The starting design is a 66-residue minibinder modeled against a GDP-mannose pyrophosphatase from Bacteroidota. All structures and binding effects described here are computed, and none has been tested by experiment.

Target: MASNRLKNIKSTLLSDNYYILKKLSFDYLMSNGTWVNQMREVYDRGDGAGILLYNTEKQTVILTKQFRMPTYQNDNEDGFLVEITAGMLDKDNPEDCIIRETEEEVGYRINKVTKVYEAYTSPGVMTEKMHFLLRSIPMI

Starting design: RKRREKEKKKEEKDTGPVSLSVIEYENDDDDDNPLIILVVKVKPEFLRETFIMAIFGTRELFGLKL

The two are predicted to dock like this:
């Protein structure tokens, strides 16, 4: 179905200094039957995974805080955000990625996680899909 | 392998859905983008909202600036 609404997809590399930014030009079939050329800038940094680590008995969670330059550019006064523990998949599946990231960032070695959700995080501009997981841990 | 800093910071003000319990700083020898680890006390009825907000990134939780 989508292939019947798309044609003439052309890609132009705009930047590869850090991740890949491309301009995609394509013709799209509107509901009124008219083909309209559209353009989107598409940024590809790969996919990621994130995890909420929690302790139900102590009623605690582990979060991270770090400087995020893009938010500083957009009214985040000190540039810091509080987030769940997360990392890029690279070549790993989401579970292996998050086991690695949890040990590296938080210092806990876990062996099992529960995947609960996945979502495209900024689909107007990015290819990124994030996988979200949960795990209880005994020491927090 | 664990990475843990010695400095811990505790705030005892607990009048809302969440409060700061312990801060553990990770010693990051890289000179850019240090990561701060927060251990946050969250009342069970606010756990889902905390998860959702932290998925997207937030400056504060329920009015508490972390």
């Amino acid at each position: 179905m989508a292939s019947n609404r798309l044609k003439n997809i052309k890609s132009t590399l705009l930047s590869d200094n850090y991740y890949i930014l491309k301009k995609l030009s394509f013709d799209y079939l509107m509901s009124n039957g008219t083909w309209v050329n559209q353009m989107r800038e598409v940024y590809d940094r790969g996919d990621g995974a994130g995890i909420l680590l929690y302790n139900t008995e102590k009623q605690t969670v582990i979060l991270t805080k770090q400087f995020r330059m893009p938010t500083y550019q957009n009214d985040n006064e000190d540039g810091f955000l509080v987030e769940i523990t997360a990392g890029m998949l690279d070549k790993d599946n989401p579970e292996d990625c998050i086991i690695r990231e949890t040990e590296e960032e938080v210092g806990y070695r876990i062996n099992k996680v529960t995947k609960v959700y996945e979502a495209y995080t900024s689909p107007g501009v990015m290819t990124e899909k994030m996988h979200f997981l949960l795990r209880s841990i005994p020491m927090i | 392998r664990k990475r843990r800093e010695k400095e811990k910071k505790k705030e005892e003000k607990d009048t809302g859905p969440v409060s700061l319990s312990v801060i553990e700083y990770e010693n990051d020898d890289d000179d850019d983008n240090p990561l701060i680890i927060l251990v946050v006390k969250v009342k069970p009825e606010f756990l889902r909202e905390t998860f959702i907000m932290a998925i997207f990134g937030t400056r504060e939780l329920f009015g508490l600036k972390l």

The binder's third strand pairs with a target strand: binder I36, L38, V40 and V42 make backbone hydrogen bonds to target K65, L63, V61 and Q59, respectively. The binder's helix sets F51 among hydrophobic side chains, while its A54 and T58 bond to the backbone of target I84 and V82. Every mutation below is in the binder.

## Candidate 1

E26K/I36S/A54W changes E26, which has no steady contact; I36, which lies against target K65; and A54, which meets target E83 and I84. Predicted binding suffers greatly. No reliable pose emerges. Tryptophan may be too large for the close backbone approach at position 54, but its effect is not isolated.

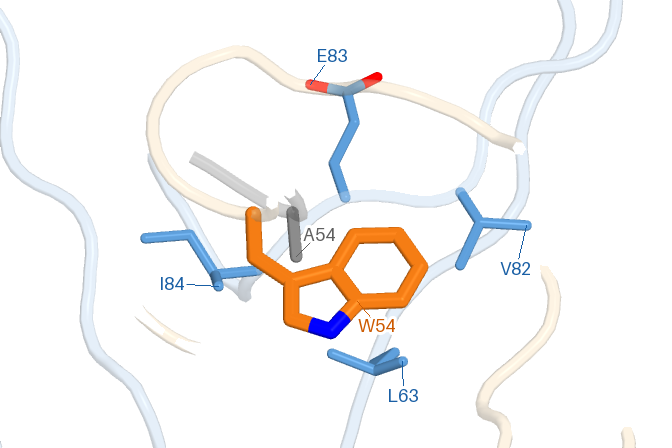
A54W beside target L63, V82, E83 and I84, with the old side chain gray, the new one orange and target residues blue. Each close-up shows one of several predicted models, with close polar atoms joined by dashes; the description keeps to bonds found in a majority of the models.

## Candidate 2

V40F/F51Y/A54G alters V40, paired with target V61; F51, nestled among target L52, I84, V116 and L134; and A54, bonded to target I84. In this binder, the mutations are predicted to impair binding severely. The model cannot place the binder with confidence. Crowding by phenylalanine or loosening of the helix by glycine could contribute.

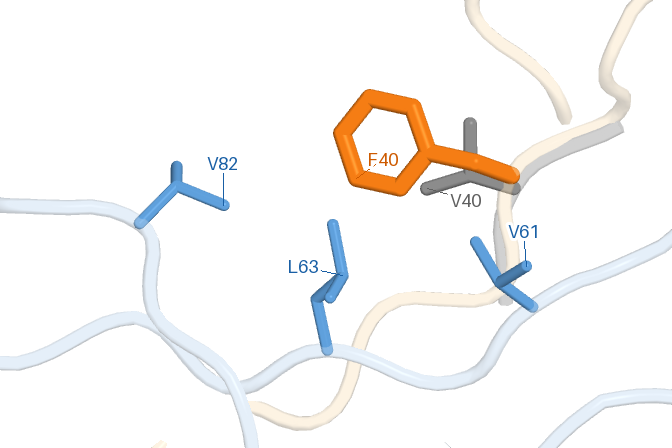
V40F with target V61, L63 and V82.

## Candidate 3

R59F replaces a loop arginine resting on target N76. Judged against the best design so far, the variant's modeled hold is looser. F59 contacts target L63 and V82, and binder T58 loses its backbone bond to V82. The ring probably reaches hydrophobic surface at the expense of the loop's pairing.

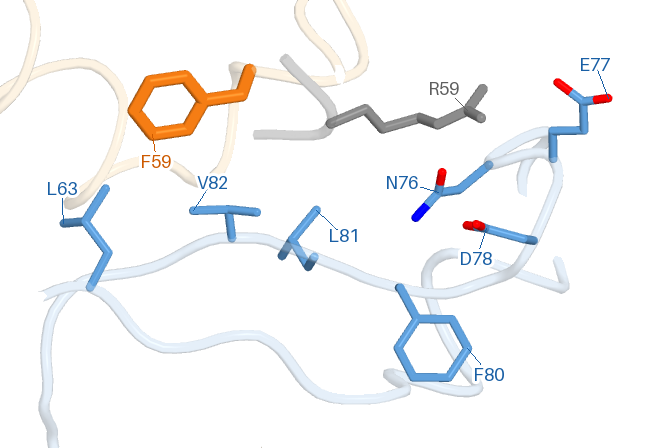
R59F with target residues including L63, N76 and V82.

## Candidate 4

V39I/P44V/R59W changes residues touching target T60, Q59 and N76, respectively. The set is expected to weaken the complex. W59 reaches target L63 and hydrogen-bonds to V82, but binder T58 and L66 lose their backbone bonds to the target. The resemblance to R59F suggests that an aromatic ring here displaces the loop.

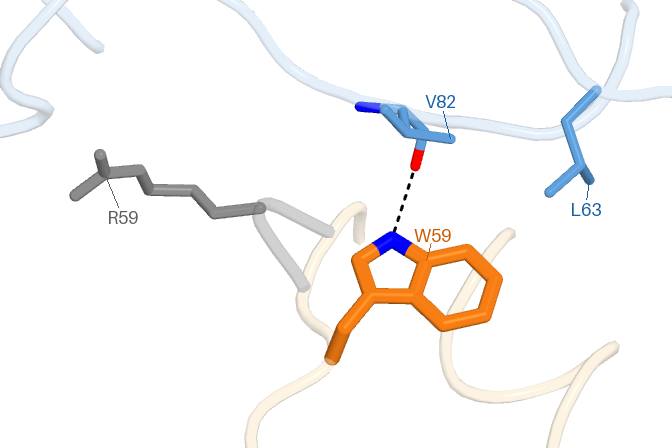
R59W with target L63 and V82, the old binder laid onto the new pose.

## Candidate 5

I36L reshapes a side chain lying against target K65. Predicted binding is essentially unaffected. Leucine keeps both that contact and the backbone bond, so the branching of the side chain appears to matter little.

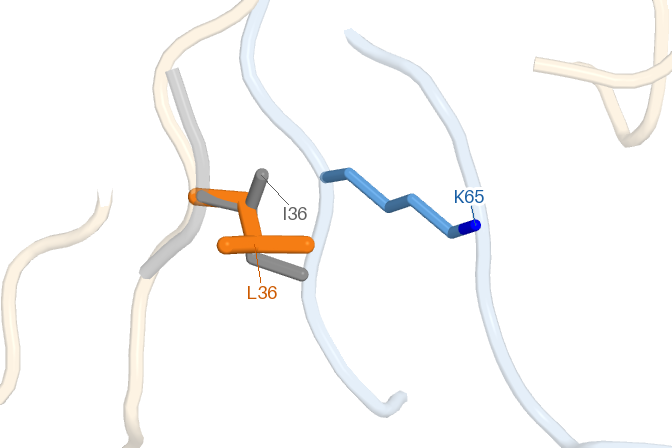
I36L beside target K65.

## Candidate 6

E26D/P34H/L47F changes the unengaged E26; P34, which brushes target K65 and Q66; and L47, which grazes target L52 and V61. Introduced together, they have little computed effect on binding. F47 spreads across target Y54 to T56 and Q59 to V61, so a broader contact need not bring a predicted gain.

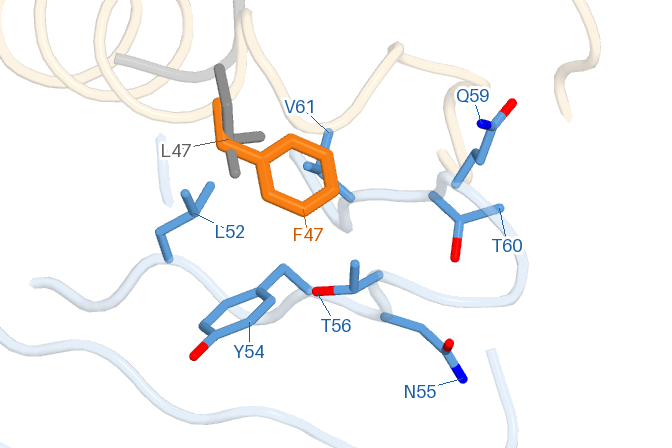
L47F with target residues including L52, Y54, T56 and V61.

## Candidate 7

T58I changes a residue whose backbone pairs with target V82. The variant's predicted hold is neither firmer nor looser. Isoleucine keeps the bond and adds packing against V82, suggesting that the backbone matters more here.

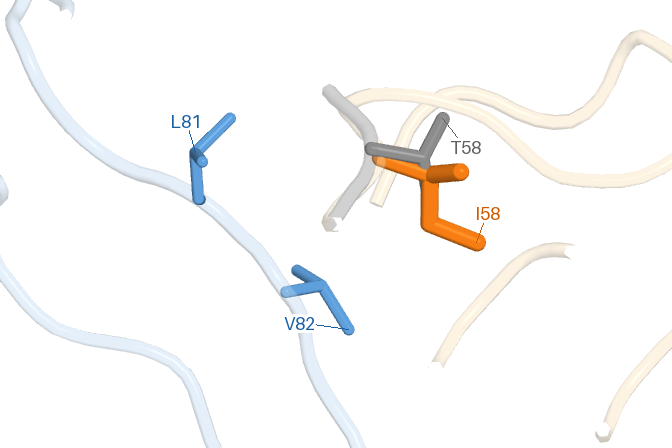
T58I with target L81 and V82.

## Candidate 8

K2E/F51Y/R59A changes the noncontacting K2, F51 in its hydrophobic patch, and R59 beside target N76. The complex is expected to stay about as strong. Y51 retains most of the packing and bonds to the backbone of target L133, while A59 only skims N76. Tyrosine thus seems tolerated, which points toward V40F or A54G in candidate 2.

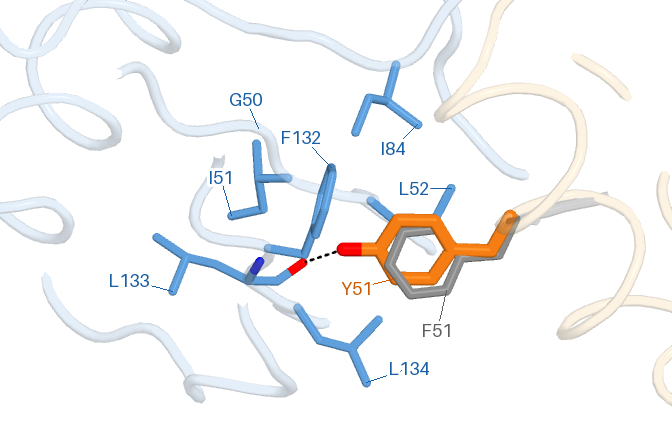
F51Y with target residues including L52, I84, L133 and L134.

## Candidate 9

I55S shrinks a helix side chain touching target F132. Predicted binding improves, and the mutation is carried forward. Serine still meets F132, binder F51 trades target L134 for F132, and binder V40 and F56 gain contact with target L63 and T121, respectively. The smaller residue may let the helix settle more closely.

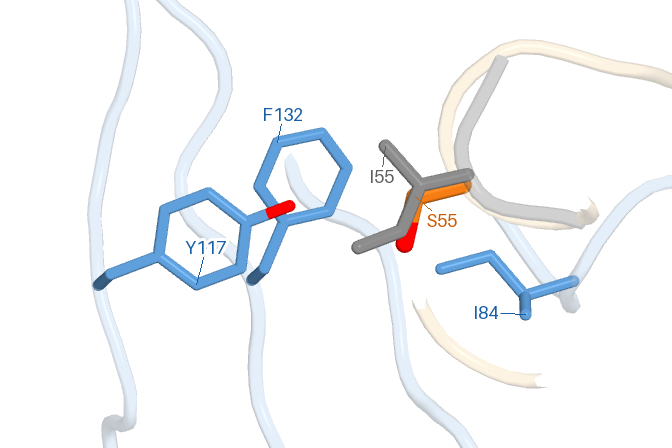
I55S with target I84, Y117 and F132.

## Candidate 10

N33H/I36L/V42E changes N33, near target Q66; I36, paired with target K65; and V42, paired with target Q59 and resting on V61. In the I55S binder, the set greatly impairs modeled binding. The strand slips register: L36 now pairs with target L63, and binder P34 with target K65. Since I36L alone is tolerated, a plausible cause is glutamate's charge replacing a hydrophobic contact, though N33H may contribute.

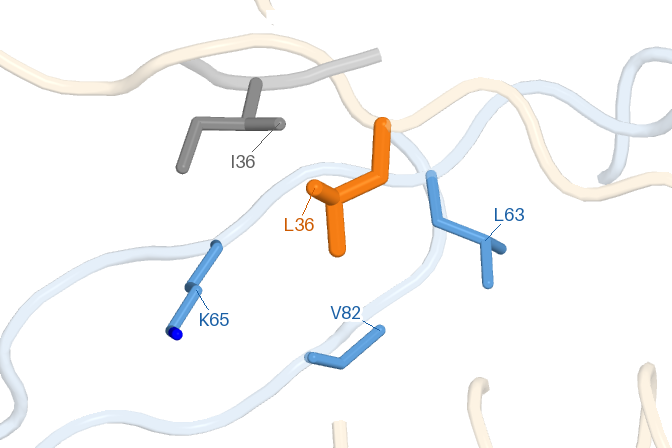
I36L with target L63, K65 and V82, the old binder laid onto the new pose.

## Candidate 11

K41M/A54I/F56P changes residues lying against target Q59, E83 and T121, respectively. Compared with the best design so far, the predicted hold is far looser. No dependable pose is found. Proline may disrupt the helix, and isoleucine may crowd position 54, but neither is tested alone.

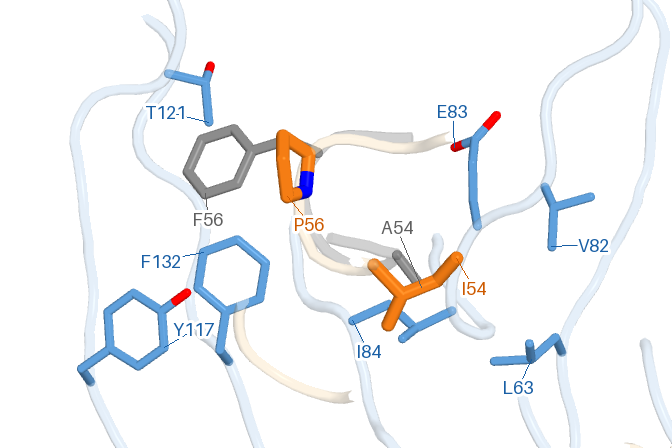
A54I and F56P with target residues including E83, I84 and T121.

## Candidate 12

L35S/F56M/R59E changes L35, against target T64, Q66 and E105; F56, against target T121; and R59, which meets target D75 and N76. It is expected to leave binding much as it is. S35 and M56 keep only glancing contacts, while E59 stays on N76. The lost contacts appear dispensable in this combination.

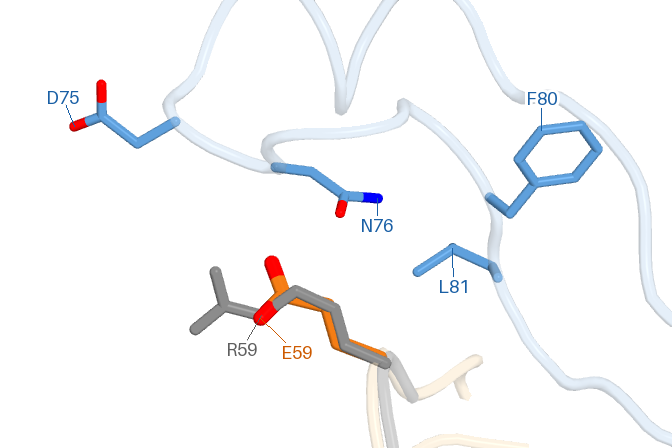
R59E with target D75, N76, F80 and L81.

## Candidate 13

E26L/L38Y/K41L changes E26, grazing target E105; L38, seated among target L63, K65 and V82; and K41, on target Q59. Predicted binding suffers. Y38 gains a hydrogen bond to K65 but leaves V82, and L41 moves to target T60. Tyrosine may fit the hydrophobic seat less well, although K41L could share responsibility.

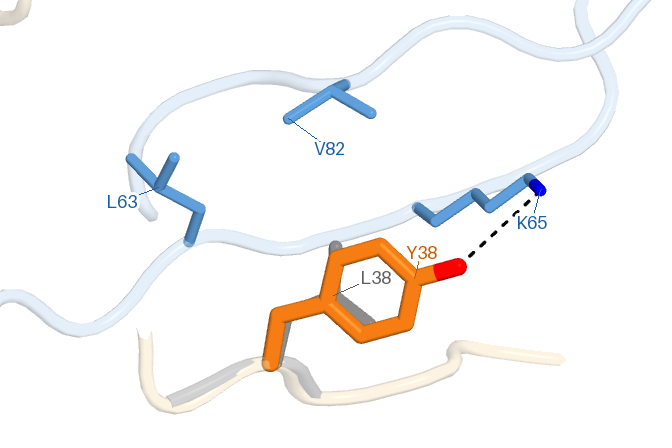
L38Y with target L63, K65 and V82.

## Candidate 14

K13A/E26D/T50V changes E26, at the edge of target E105, and two residues without steady contacts. The mutations have no appreciable effect on computed binding. Only V50 now touches the target, lightly at L63, so these positions seem peripheral.

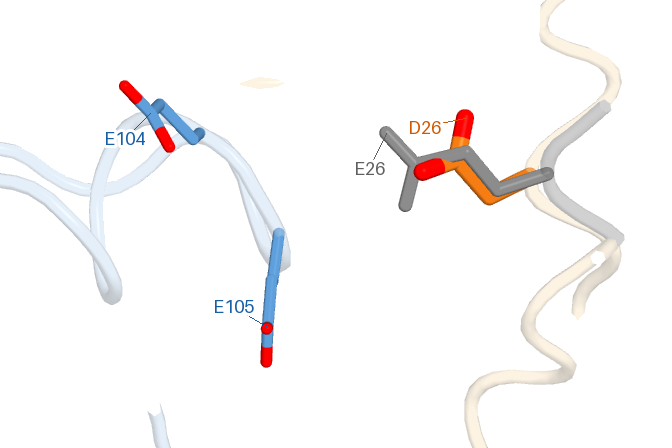
E26D with target E104 and E105.

## Candidate 15

E26L/P34R/I36T changes residues brushing target E105 and Q66, along with I36 on target K65. The modeled hold is about as firm as before. T36 gives up the packing but keeps the backbone bond, which is probably this position's main contribution.

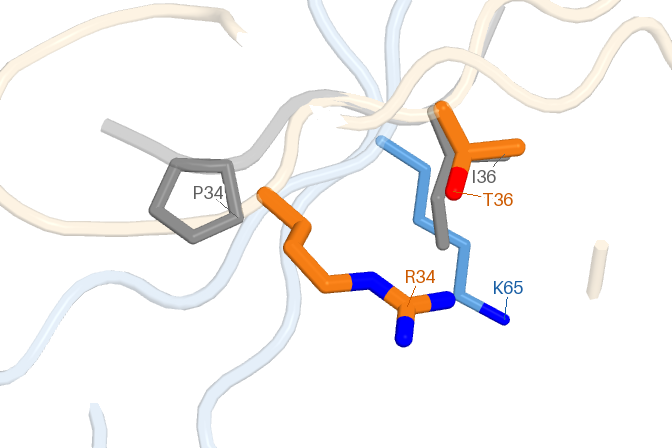
I36T and P34R with target K65.

## Candidate 16

E26L/T58V/K65Y changes E26, near target E105; T58, paired with target V82; and the binder's own K65, salt-bridged to target D78. The set is expected to strengthen the complex and is carried forward with I55S. L26 rests on E105, V58 keeps the backbone bond, Y65 hydrogen-bonds to D78, and binder R59 gains a bond to target N76. The loop may be better seated, but no single mutation can be credited.

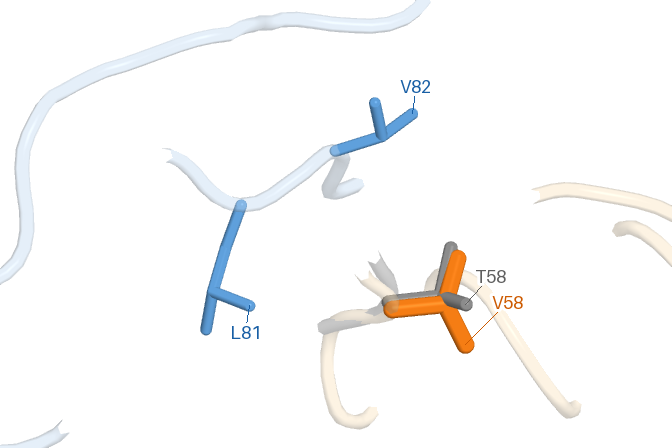
T58V with target L81 and V82.

## Candidate 17

L61R replaces a loop leucine that only grazes target L63. Predicted binding suffers greatly. R61 finds no steady contact, binder E60 now engages target K65 and V82, and binder R59 and Y65 lose their hydrogen bonds to the target. Leucine probably helps organize the loop despite its slight direct contact.

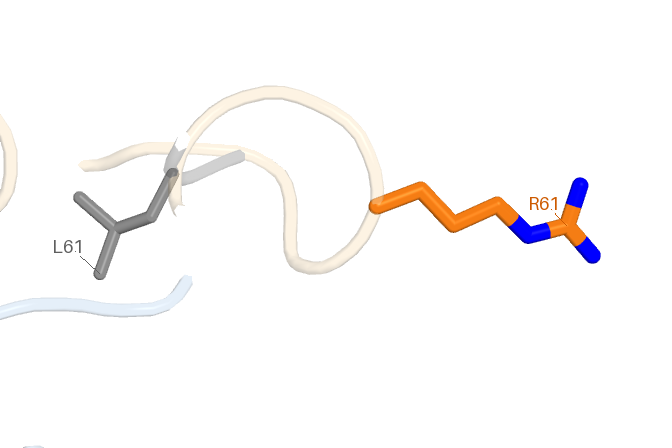
L61R, with the old binder laid onto the new pose.

## What the target favors

The best design overall carries E26L/I55S/T58V/K65Y and is predicted to bind better than the start. In its confidently modeled interface, S55 also hydrogen-bonds to target Y117.

Final design: RKRREKEKKKEEKDTGPVSLSVIEYLNDDDDDNPLIILVVKVKPEFLRETFIMASFGVRELFGLYL

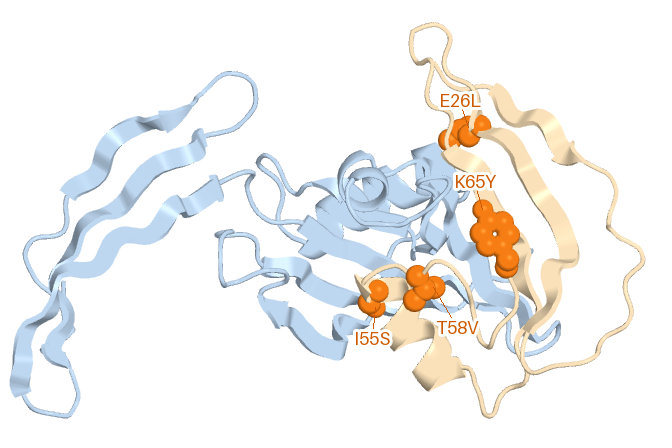
The final complex, with the target pale blue, the binder pale orange and side chains that differ from the start as orange spheres.

The predictions favor a binder strand paired in register with target Q59 through K65, with leucine at binder position 38 and valines at 40 and 42. Position 36 accepts isoleucine, leucine or threonine. On the binder's helix, they favor an aromatic residue at 51 against target L52 and I84, alanine at 54, and small, polar serine at 55. The following loop does best with position 58 bonded to the backbone of target V82 and leucine at 61.

The clearest things to avoid are phenylalanine at binder position 59 and arginine at 61. Combined mutations also cast doubt on tryptophan at 59, aromatic residues at 38 or 40, glutamate at 42, proline at 56 and replacements for A54. Added contacts do not appear to compensate for disturbed backbone pairing.